The target is an HPt domain-containing protein from Gammaproteobacteria.

Target sequence: MSEYSYGWEKLHVSIHALAGPGTQSERLVNAVVFNLIHIDSGVDLPPSIRDEFEEFISYISSGEPKGEEGTVEAKVNTFSDFDLKLAVERIISFYDQVCRYMEPS

Starting nanobody, numbered sequentially along its chain: QVQLQESGGGLVQAGGSLRLSCAASGRTDSINAMGWFRQAPGTEREFVAAIIWSSGSTYYADSVKGRFTISIDKAKNTVYLQMNSLKPEDTAVYYCAASLRGSSSPSGIYWGQGTQVTVSS

Predicted starting complex, target first:
Amino acid sequence: MSEYSYGWEKLHVSIHALAGPGTQSERLVNAVVFNLIHIDSGVDLPPSIRDEFEEFISYISSGEPKGEEGTVEAKVNTFSDFDLKLAVERIISFYDQVCRYMEPS
Amino acid sequence: QVQLQESGGGLVQAGGSLRLSCAASGRTDSINAMGWFRQAPGTEREFVAAIIWSSGSTYYADSVKGRFTISIDKAKNTVYLQMNSLKPEDTAVYYCAASLRGSSSPSGIYWGQGTQVTVSS
């Protein structure tokens, strides 16, 4: 078992959420809320990406709810197409980087 | 509340290079990311590259990886796009874009006016 297998698994499932049904905003919120927020960056991620991952989570979970939505959905509801594209690219990059620490097949 | 001014576009032969600049002014203290999009006639606007302001992390469309490099000068609030090994299919109007961190700007993407890049064969 790789020491980063939990982080890898959560990022892997988040990629599947991004590829799933629904609008891009809905897929992004699901990827983050059900998967990425469970990652403990100090334990689950390589040191080289910890600070950037923590900044990303802080950023995307910084929304101000106006009803029953969570902070991630509140933030993503403010996103332009650029913000959406960039957030997706950042998640893909985290996944790609963690993959480099996994054992080759 | 952020204004973007592109420069550096022009005509260049295939295989050549250009460097685009985009200076941001106004309320620049809340920039999350800056980037470049491009649009050729009859096509949709296409993502080219982006850079995260705080970390300097960069992201590229597959079509430009290895040829284009995005960078920033935080002191000048300026993003650059170094375009090498240019191809005729890179011909487009290139738009600078900025994303802000604040929640007060719904869909608050800021665009420049665009700068034409033409690559002749």

All structures and binding effects here are computed predictions; none has been measured.

Problem: Imagine changing the binder's serine 57 to asparagine and isoleucine 109 to proline. How does its affinity compare?

Solution: Predicted affinity is higher, making this the running best. In CDR2, Asn57 keeps serine's hydrogen bond to target Glu52 and adds packing against it. In CDR3, Ile109 rests on target Ser80 and Phe82, whereas proline only grazes Ser80. Binder Arg101 also loses its backbone hydrogen bond to target Lys75, so the contacts do not fully explain the gain.

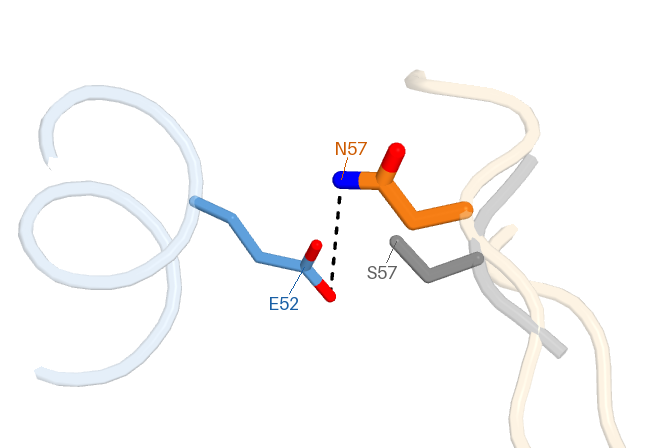
Serine 57 to asparagine beside target Glu52, with the old side chain gray, the new orange and target residues blue. These views use one predicted model apiece and draw its polar contacts as dashes; a bond that most other predictions lack is treated as absent in the text.

Problem: Does changing serine 103 to glycine and serine 105 to aspartate improve on the running best?

Solution: Yes, predicted binding improves, and both CDR3 substitutions carry forward. Gly103 gives up a hydrogen bond and packing with target Glu64, while position 105 has no lasting contact either way. Binder Arg101 regains its bond to target Lys75, perhaps because the loop settles differently.

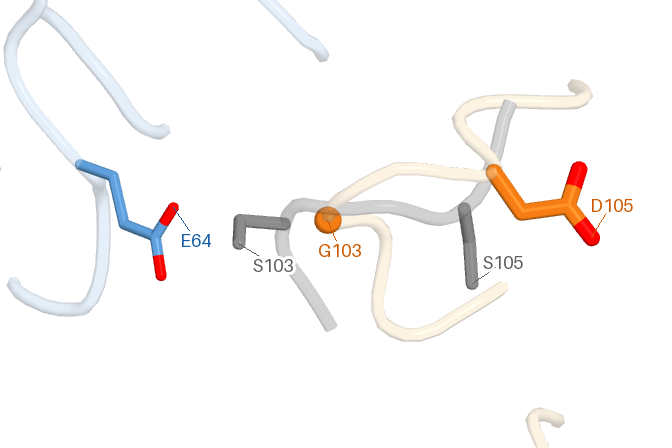
Serine 103 to glycine and serine 105 to aspartate, with target Glu64.

Problem: Do glycine 35 to valine and glycine 102 to isoleucine weaken the interaction?

Solution: Yes, greatly, in the prediction. Gly35 in CDR1 just brushes target Phe82, and Gly102 in CDR3 brushes target Lys75. The variant cannot be placed reliably, so one or both sites may lack room for a branched side chain.

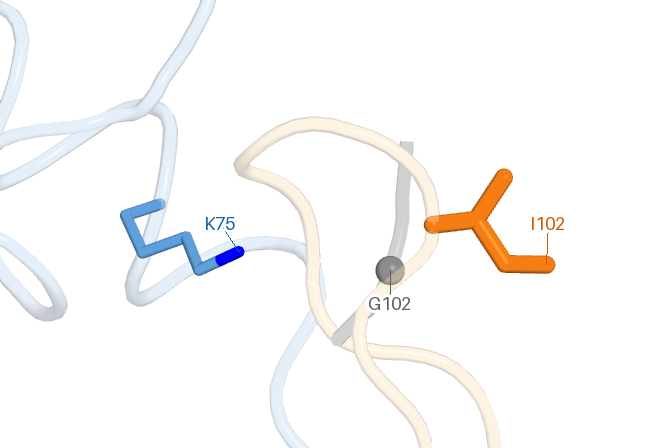
Glycine 102 to isoleucine, overlaid on the earlier pose, with target Lys75.

Problem: Can we change glycine 35 to arginine and alanine 98 to valine without losing binding?

Solution: No, binding is expected to drop sharply. Both small residues lightly touch target Phe82, and the variant has no dependable binding geometry. Crowding near that ring is plausible, though neither trial at position 35 isolates it.

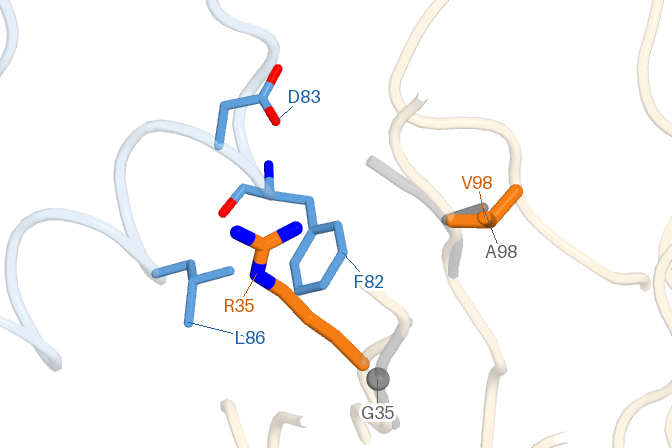
Glycine 35 to arginine and alanine 98 to valine, overlaid on the earlier pose, with target Phe82, Asp83 and Leu86.

Problem: What is the verdict on methionine 34 to tryptophan and proline 109 to tyrosine?

Solution: Strongly detrimental, as modelled. Position 34 still only skims target Phe82. Tyr109 reaches target Ser80 and Asp81, where proline now makes no steady contact, but binder Phe47, Ala50 and Tyr59 lose their packing on target Lys85, Phe82 and Leu86, respectively. Added bulk may lever the binder away from that helix.

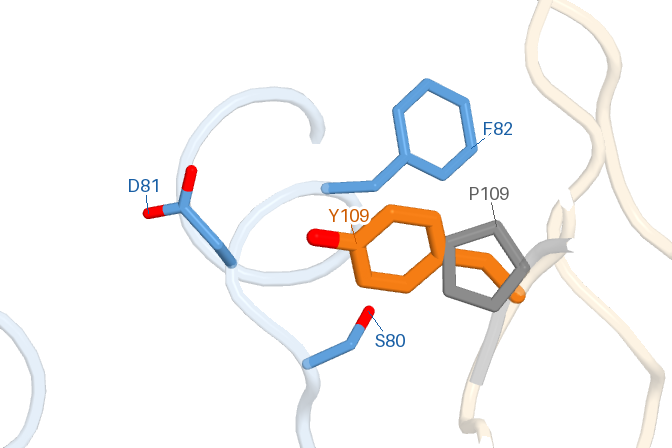
Proline 109 to tyrosine, with target Ser80, Asp81 and Phe82.

Problem: Would you expect the binder's tyrosine 59 to phenylalanine and serine 99 to leucine to strengthen, weaken or preserve binding?

Solution: They weaken it greatly, by this estimate, leaving no trustworthy complex. Binder Tyr59, in CDR2, hydrogen-bonds to target Glu52 and Arg90; Ser99, in CDR3, bonds to target Asp83 and lies against Phe82. Each substitution removes a hydroxyl, probably depriving charged target residues of partners.

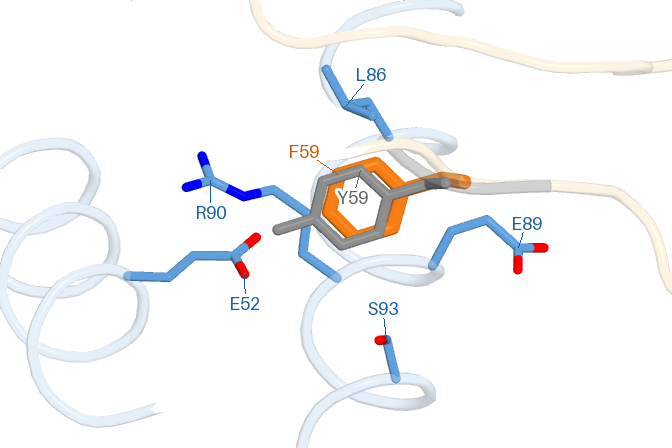
Binder tyrosine 59 to phenylalanine, with target Glu52, Leu86, Glu89, Arg90 and Ser93.

Problem: Suppose we change alanine 50 to leucine and serine 99 to arginine. Where does affinity go?

Solution: It is predicted to fall far below the running best. Ala50 in CDR2 fits against target Phe82 and Leu86, and Ser99 also meets Phe82. No convincing arrangement emerges, suggesting that longer side chains overfill this region, even though arginine could in principle pair with target Asp83.

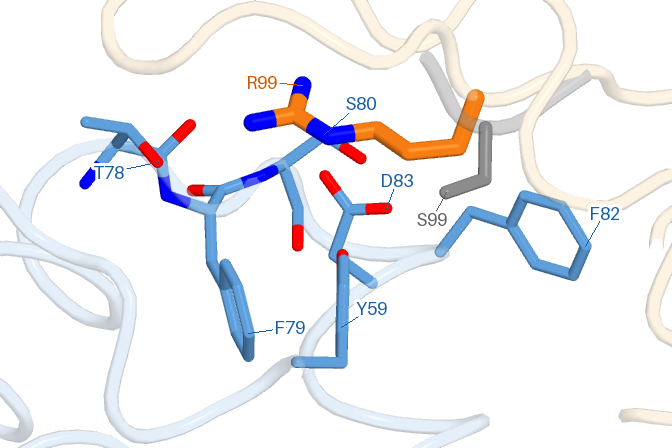
Serine 99 to arginine, overlaid on the earlier pose, with target residues including Tyr59, Phe82 and Asp83.

Problem: Is binding improved by asparagine 57 to serine and proline 109 to glycine?

Solution: Yes, computed binding improves, and this becomes the running best. Asn57 by now only leans on target Glu52, and serine restores the hydrogen bond. Gly109 grazes target Ser80, where proline has no stable contact, and framework Trp111 gains packing on target Phe82. Removing proline's ring may let the tryptophan approach.

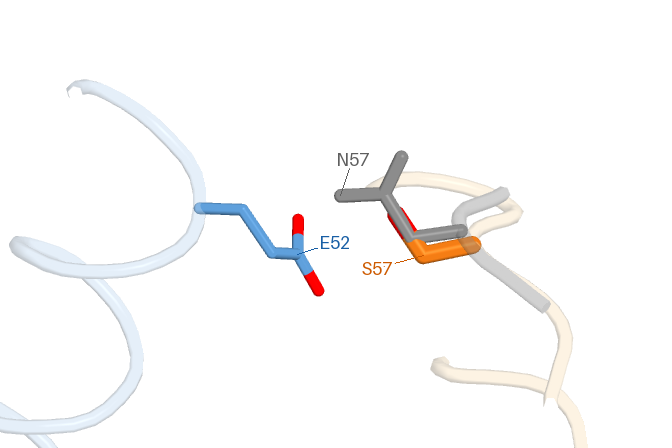
Asparagine 57 to serine, with target Glu52.

Problem: Does the interaction suffer from asparagine 32 to leucine and glycine 109 to isoleucine?

Solution: Yes, it is predicted to weaken greatly, with no reliable placement. Asn32 in CDR1 rests against target Tyr59, while Gly109 skims target Ser80. The starting design accommodates Ile109, which casts suspicion on losing polar Asn32, but the surrounding CDR3 now differs too.

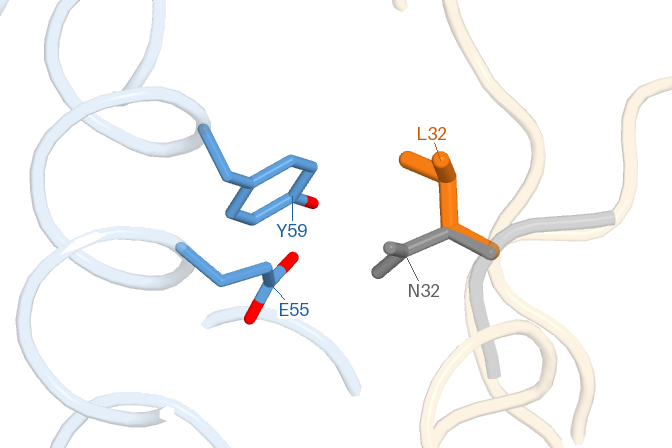
Asparagine 32 to leucine, overlaid on the earlier pose, with target Glu55 and Tyr59.

Problem: Is it safe to change asparagine 32 to arginine and glycine 103 to alanine?

Solution: No, predicted binding drops. Arg32 keeps the packing on target Tyr59 and adds a salt bridge to Glu55, while Ala103 loses glycine's light contact with target Lys75 and Thr78. Hydrogen bonds disappear from binder Tyr59, Arg101 and Ser104 to target Glu52, Lys75 and Thr78, respectively, apparently outweighing the new charge pair.

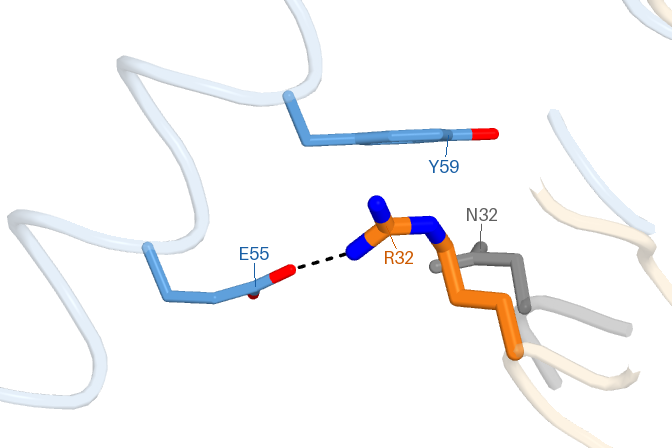
Asparagine 32 to arginine, with target Glu55 and Tyr59.

Problem: How do you judge the binder's isoleucine 52 to glutamate and tyrosine 59 to glutamine?

Solution: Very detrimental, by prediction. Both original CDR2 residues press against target Leu86 and Arg90, and the variant finds no credible fit. Flexible polar replacements probably cover that surface poorly, and the new glutamate may repel the target's nearby acids.

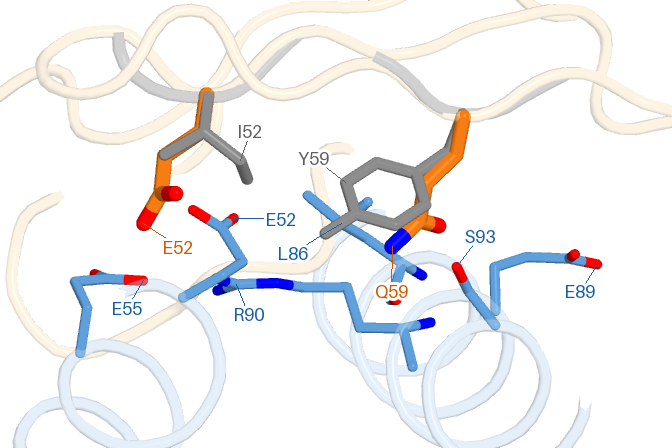
Binder isoleucine 52 to glutamate and tyrosine 59 to glutamine, overlaid on the earlier pose, with target residues including Glu52, Leu86 and Arg90.

Problem: What is your estimate for serine 104 to phenylalanine and proline 106 to aspartate?

Solution: Binding is computed to be much weaker, and the placement is uncertain. Ser104 bonds backbone to backbone with target Thr78, while Pro106 brushes target Asn77, Thr78 and Phe79. The substitutions may disturb the loop shape that this pairing needs.

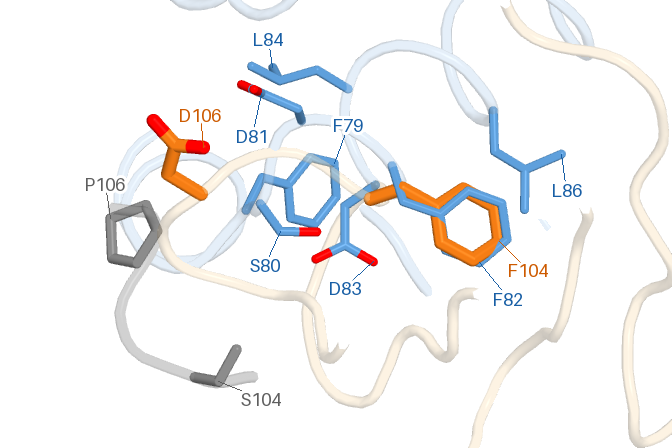
Serine 104 to phenylalanine and proline 106 to aspartate, overlaid on the earlier pose, with target Phe79 through Leu84 and Leu86.

Problem: Picture serine 99 to aspartate with glycine 103 to lysine. How does affinity compare with the running best?

Solution: Modelled affinity is far lower. Asp99 still meets target Phe82 and gains a hydrogen bond to target Tyr59, but replaces serine's bond to Asp83 with a close approach of negative charges. Lys103 holds no target contact. Binder Asn32 loses its packing, and Arg101 and Ser104 their backbone bonds, suggesting both repulsion and a displaced loop.

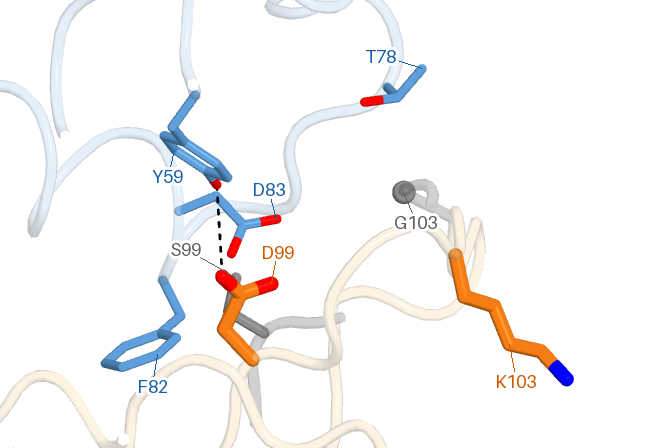
Serine 99 to aspartate and glycine 103 to lysine, with target Tyr59, Thr78, Phe82 and Asp83.

Problem: Do the binder's tyrosine 59 to glutamate and serine 99 to alanine improve binding?

Solution: No, predicted binding declines steeply. Glu59 lies against target Leu86, Glu89 and Arg90, and Ala99 against target Phe82, but the original side chains' hydrogen bonds to Glu52, Arg90 and Asp83 are gone. Packing alone seems insufficient.

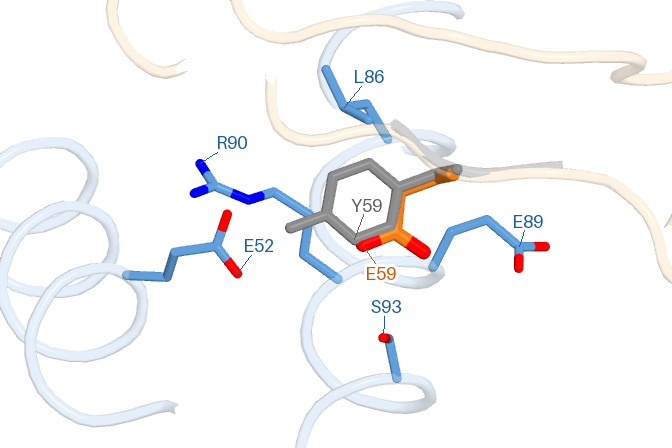
Binder tyrosine 59 to glutamate, with target Glu52, Leu86, Glu89, Arg90 and Ser93.

Problem: Is the interaction weakened by isoleucine 52 to phenylalanine and serine 99 to aspartate?

Solution: Yes, severely, as computed, and no well-defined complex results. The ring may not fit isoleucine's place on target Leu86 and Arg90, while aspartate again replaces target Asp83's hydrogen-bond partner with a like charge. Either could be responsible.

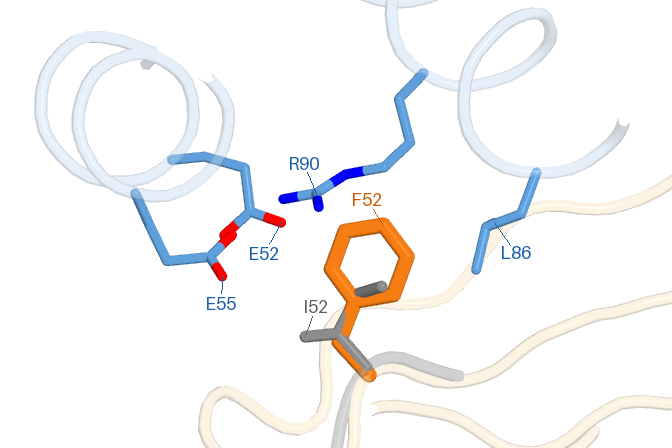
Isoleucine 52 to phenylalanine, overlaid on the earlier pose, with target Glu52, Glu55, Leu86 and Arg90.

Problem: Can binding withstand serine 55 to proline and alanine 97 to glutamate?

Solution: No, a large loss is predicted. Pro55 in CDR2 forfeits serine's hydrogen bond to target Glu52. Glu97 in CDR3 packs against target Phe82 as alanine does, but binder Trp111 loses that contact. A carboxylate probably suits these nonpolar surroundings poorly.

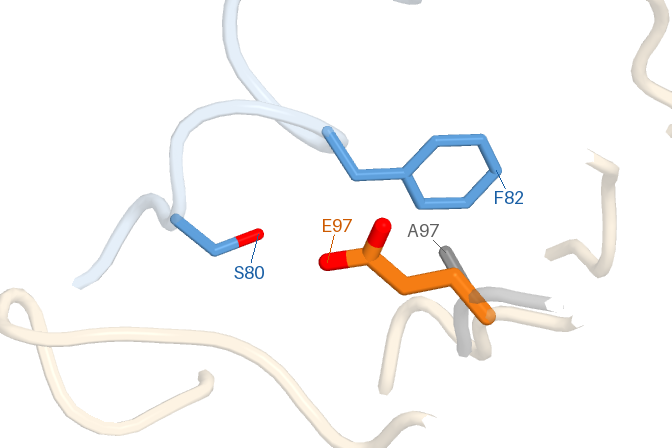
Alanine 97 to glutamate, with target Ser80 and Phe82.

Problem: Your verdict on asparagine 32 to lysine and serine 104 to phenylalanine?

Solution: Highly detrimental in the model. Asn32 contacts target Tyr59, and Ser104 pairs with target Thr78. With no reliable structure for the variant, contacts cannot tell us which substitution matters.

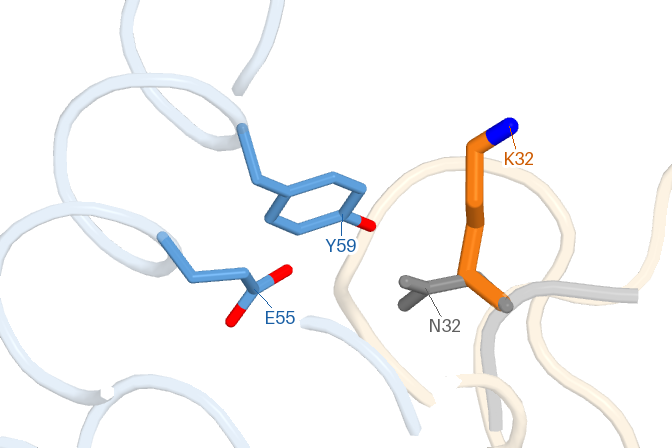
Asparagine 32 to lysine, overlaid on the earlier pose, with target Glu55 and Tyr59.

Problem: Do serine 104 to leucine and proline 106 to leucine strengthen, weaken or preserve binding?

Solution: They weaken it greatly, by this prediction. Leu104 merely grazes target Thr78, without the backbone bond, Leu106 loses proline's light contacts, and the binder shifts on the target. Again, loop shape appears important.

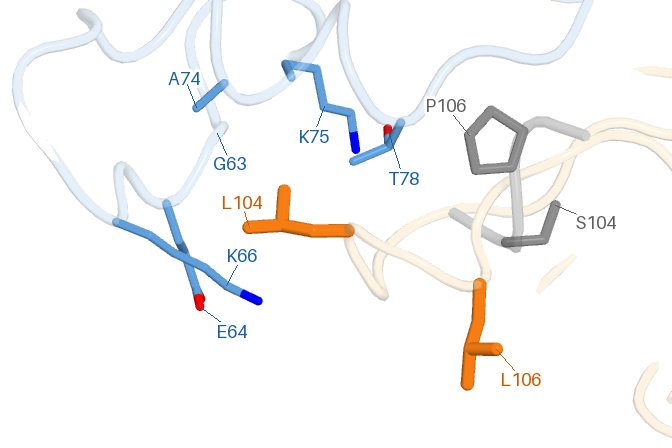
Serine 104 to leucine and proline 106 to leucine, with the old binder overlaid on the new pose and target residues including Glu64, Lys75 and Thr78.

The overall best comes from the eighth trial and is predicted to bind far better than the start. It carries serine 103 to glycine, serine 105 to aspartate and isoleucine 109 to glycine.

Its sequence: QVQLQESGGGLVQAGGSLRLSCAASGRTDSINAMGWFRQAPGTEREFVAAIIWSSGSTYYADSVKGRFTISIDKAKNTVYLQMNSLKPEDTAVYYCAASLRGGSDPSGGYWGQGTQVTVSS

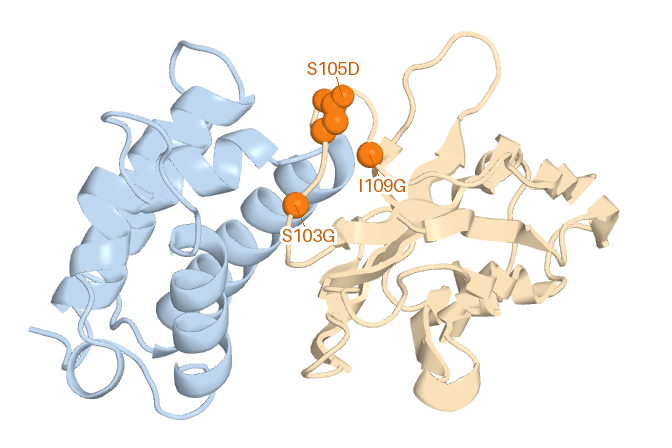
The final complex, with the target pale blue, the binder pale orange and side chains differing from the start as orange spheres.

What does this target want? The predictions favor enclosing its Phe82 with the binder's aromatic Phe37 and Trp111 and small Ala50, Ala97 and Ser99, whose hydroxyl also serves target Asp83. Along the same helix, they favor hydrophobic binder Phe47 against Lys85 and Glu89, and binder Ile52 and Tyr59 against Leu86 and Arg90. Hydroxyl-bearing binder Ser55, Ser57 and Tyr59 bond to target Glu52, while compact Asn32 meets the target's own Tyr59.

In CDR3, the predictions favor glycines at 103 and 109 and a loop that keeps Arg101 and Ser104 in backbone bonds with target Lys75 and Thr78. Because the substitutions come in pairs, the cautions are inferences: avoid extra bulk or charge around target Phe82, an acid beside target Asp83, the loss of bonding hydroxyls, and large side chains at binder position 104.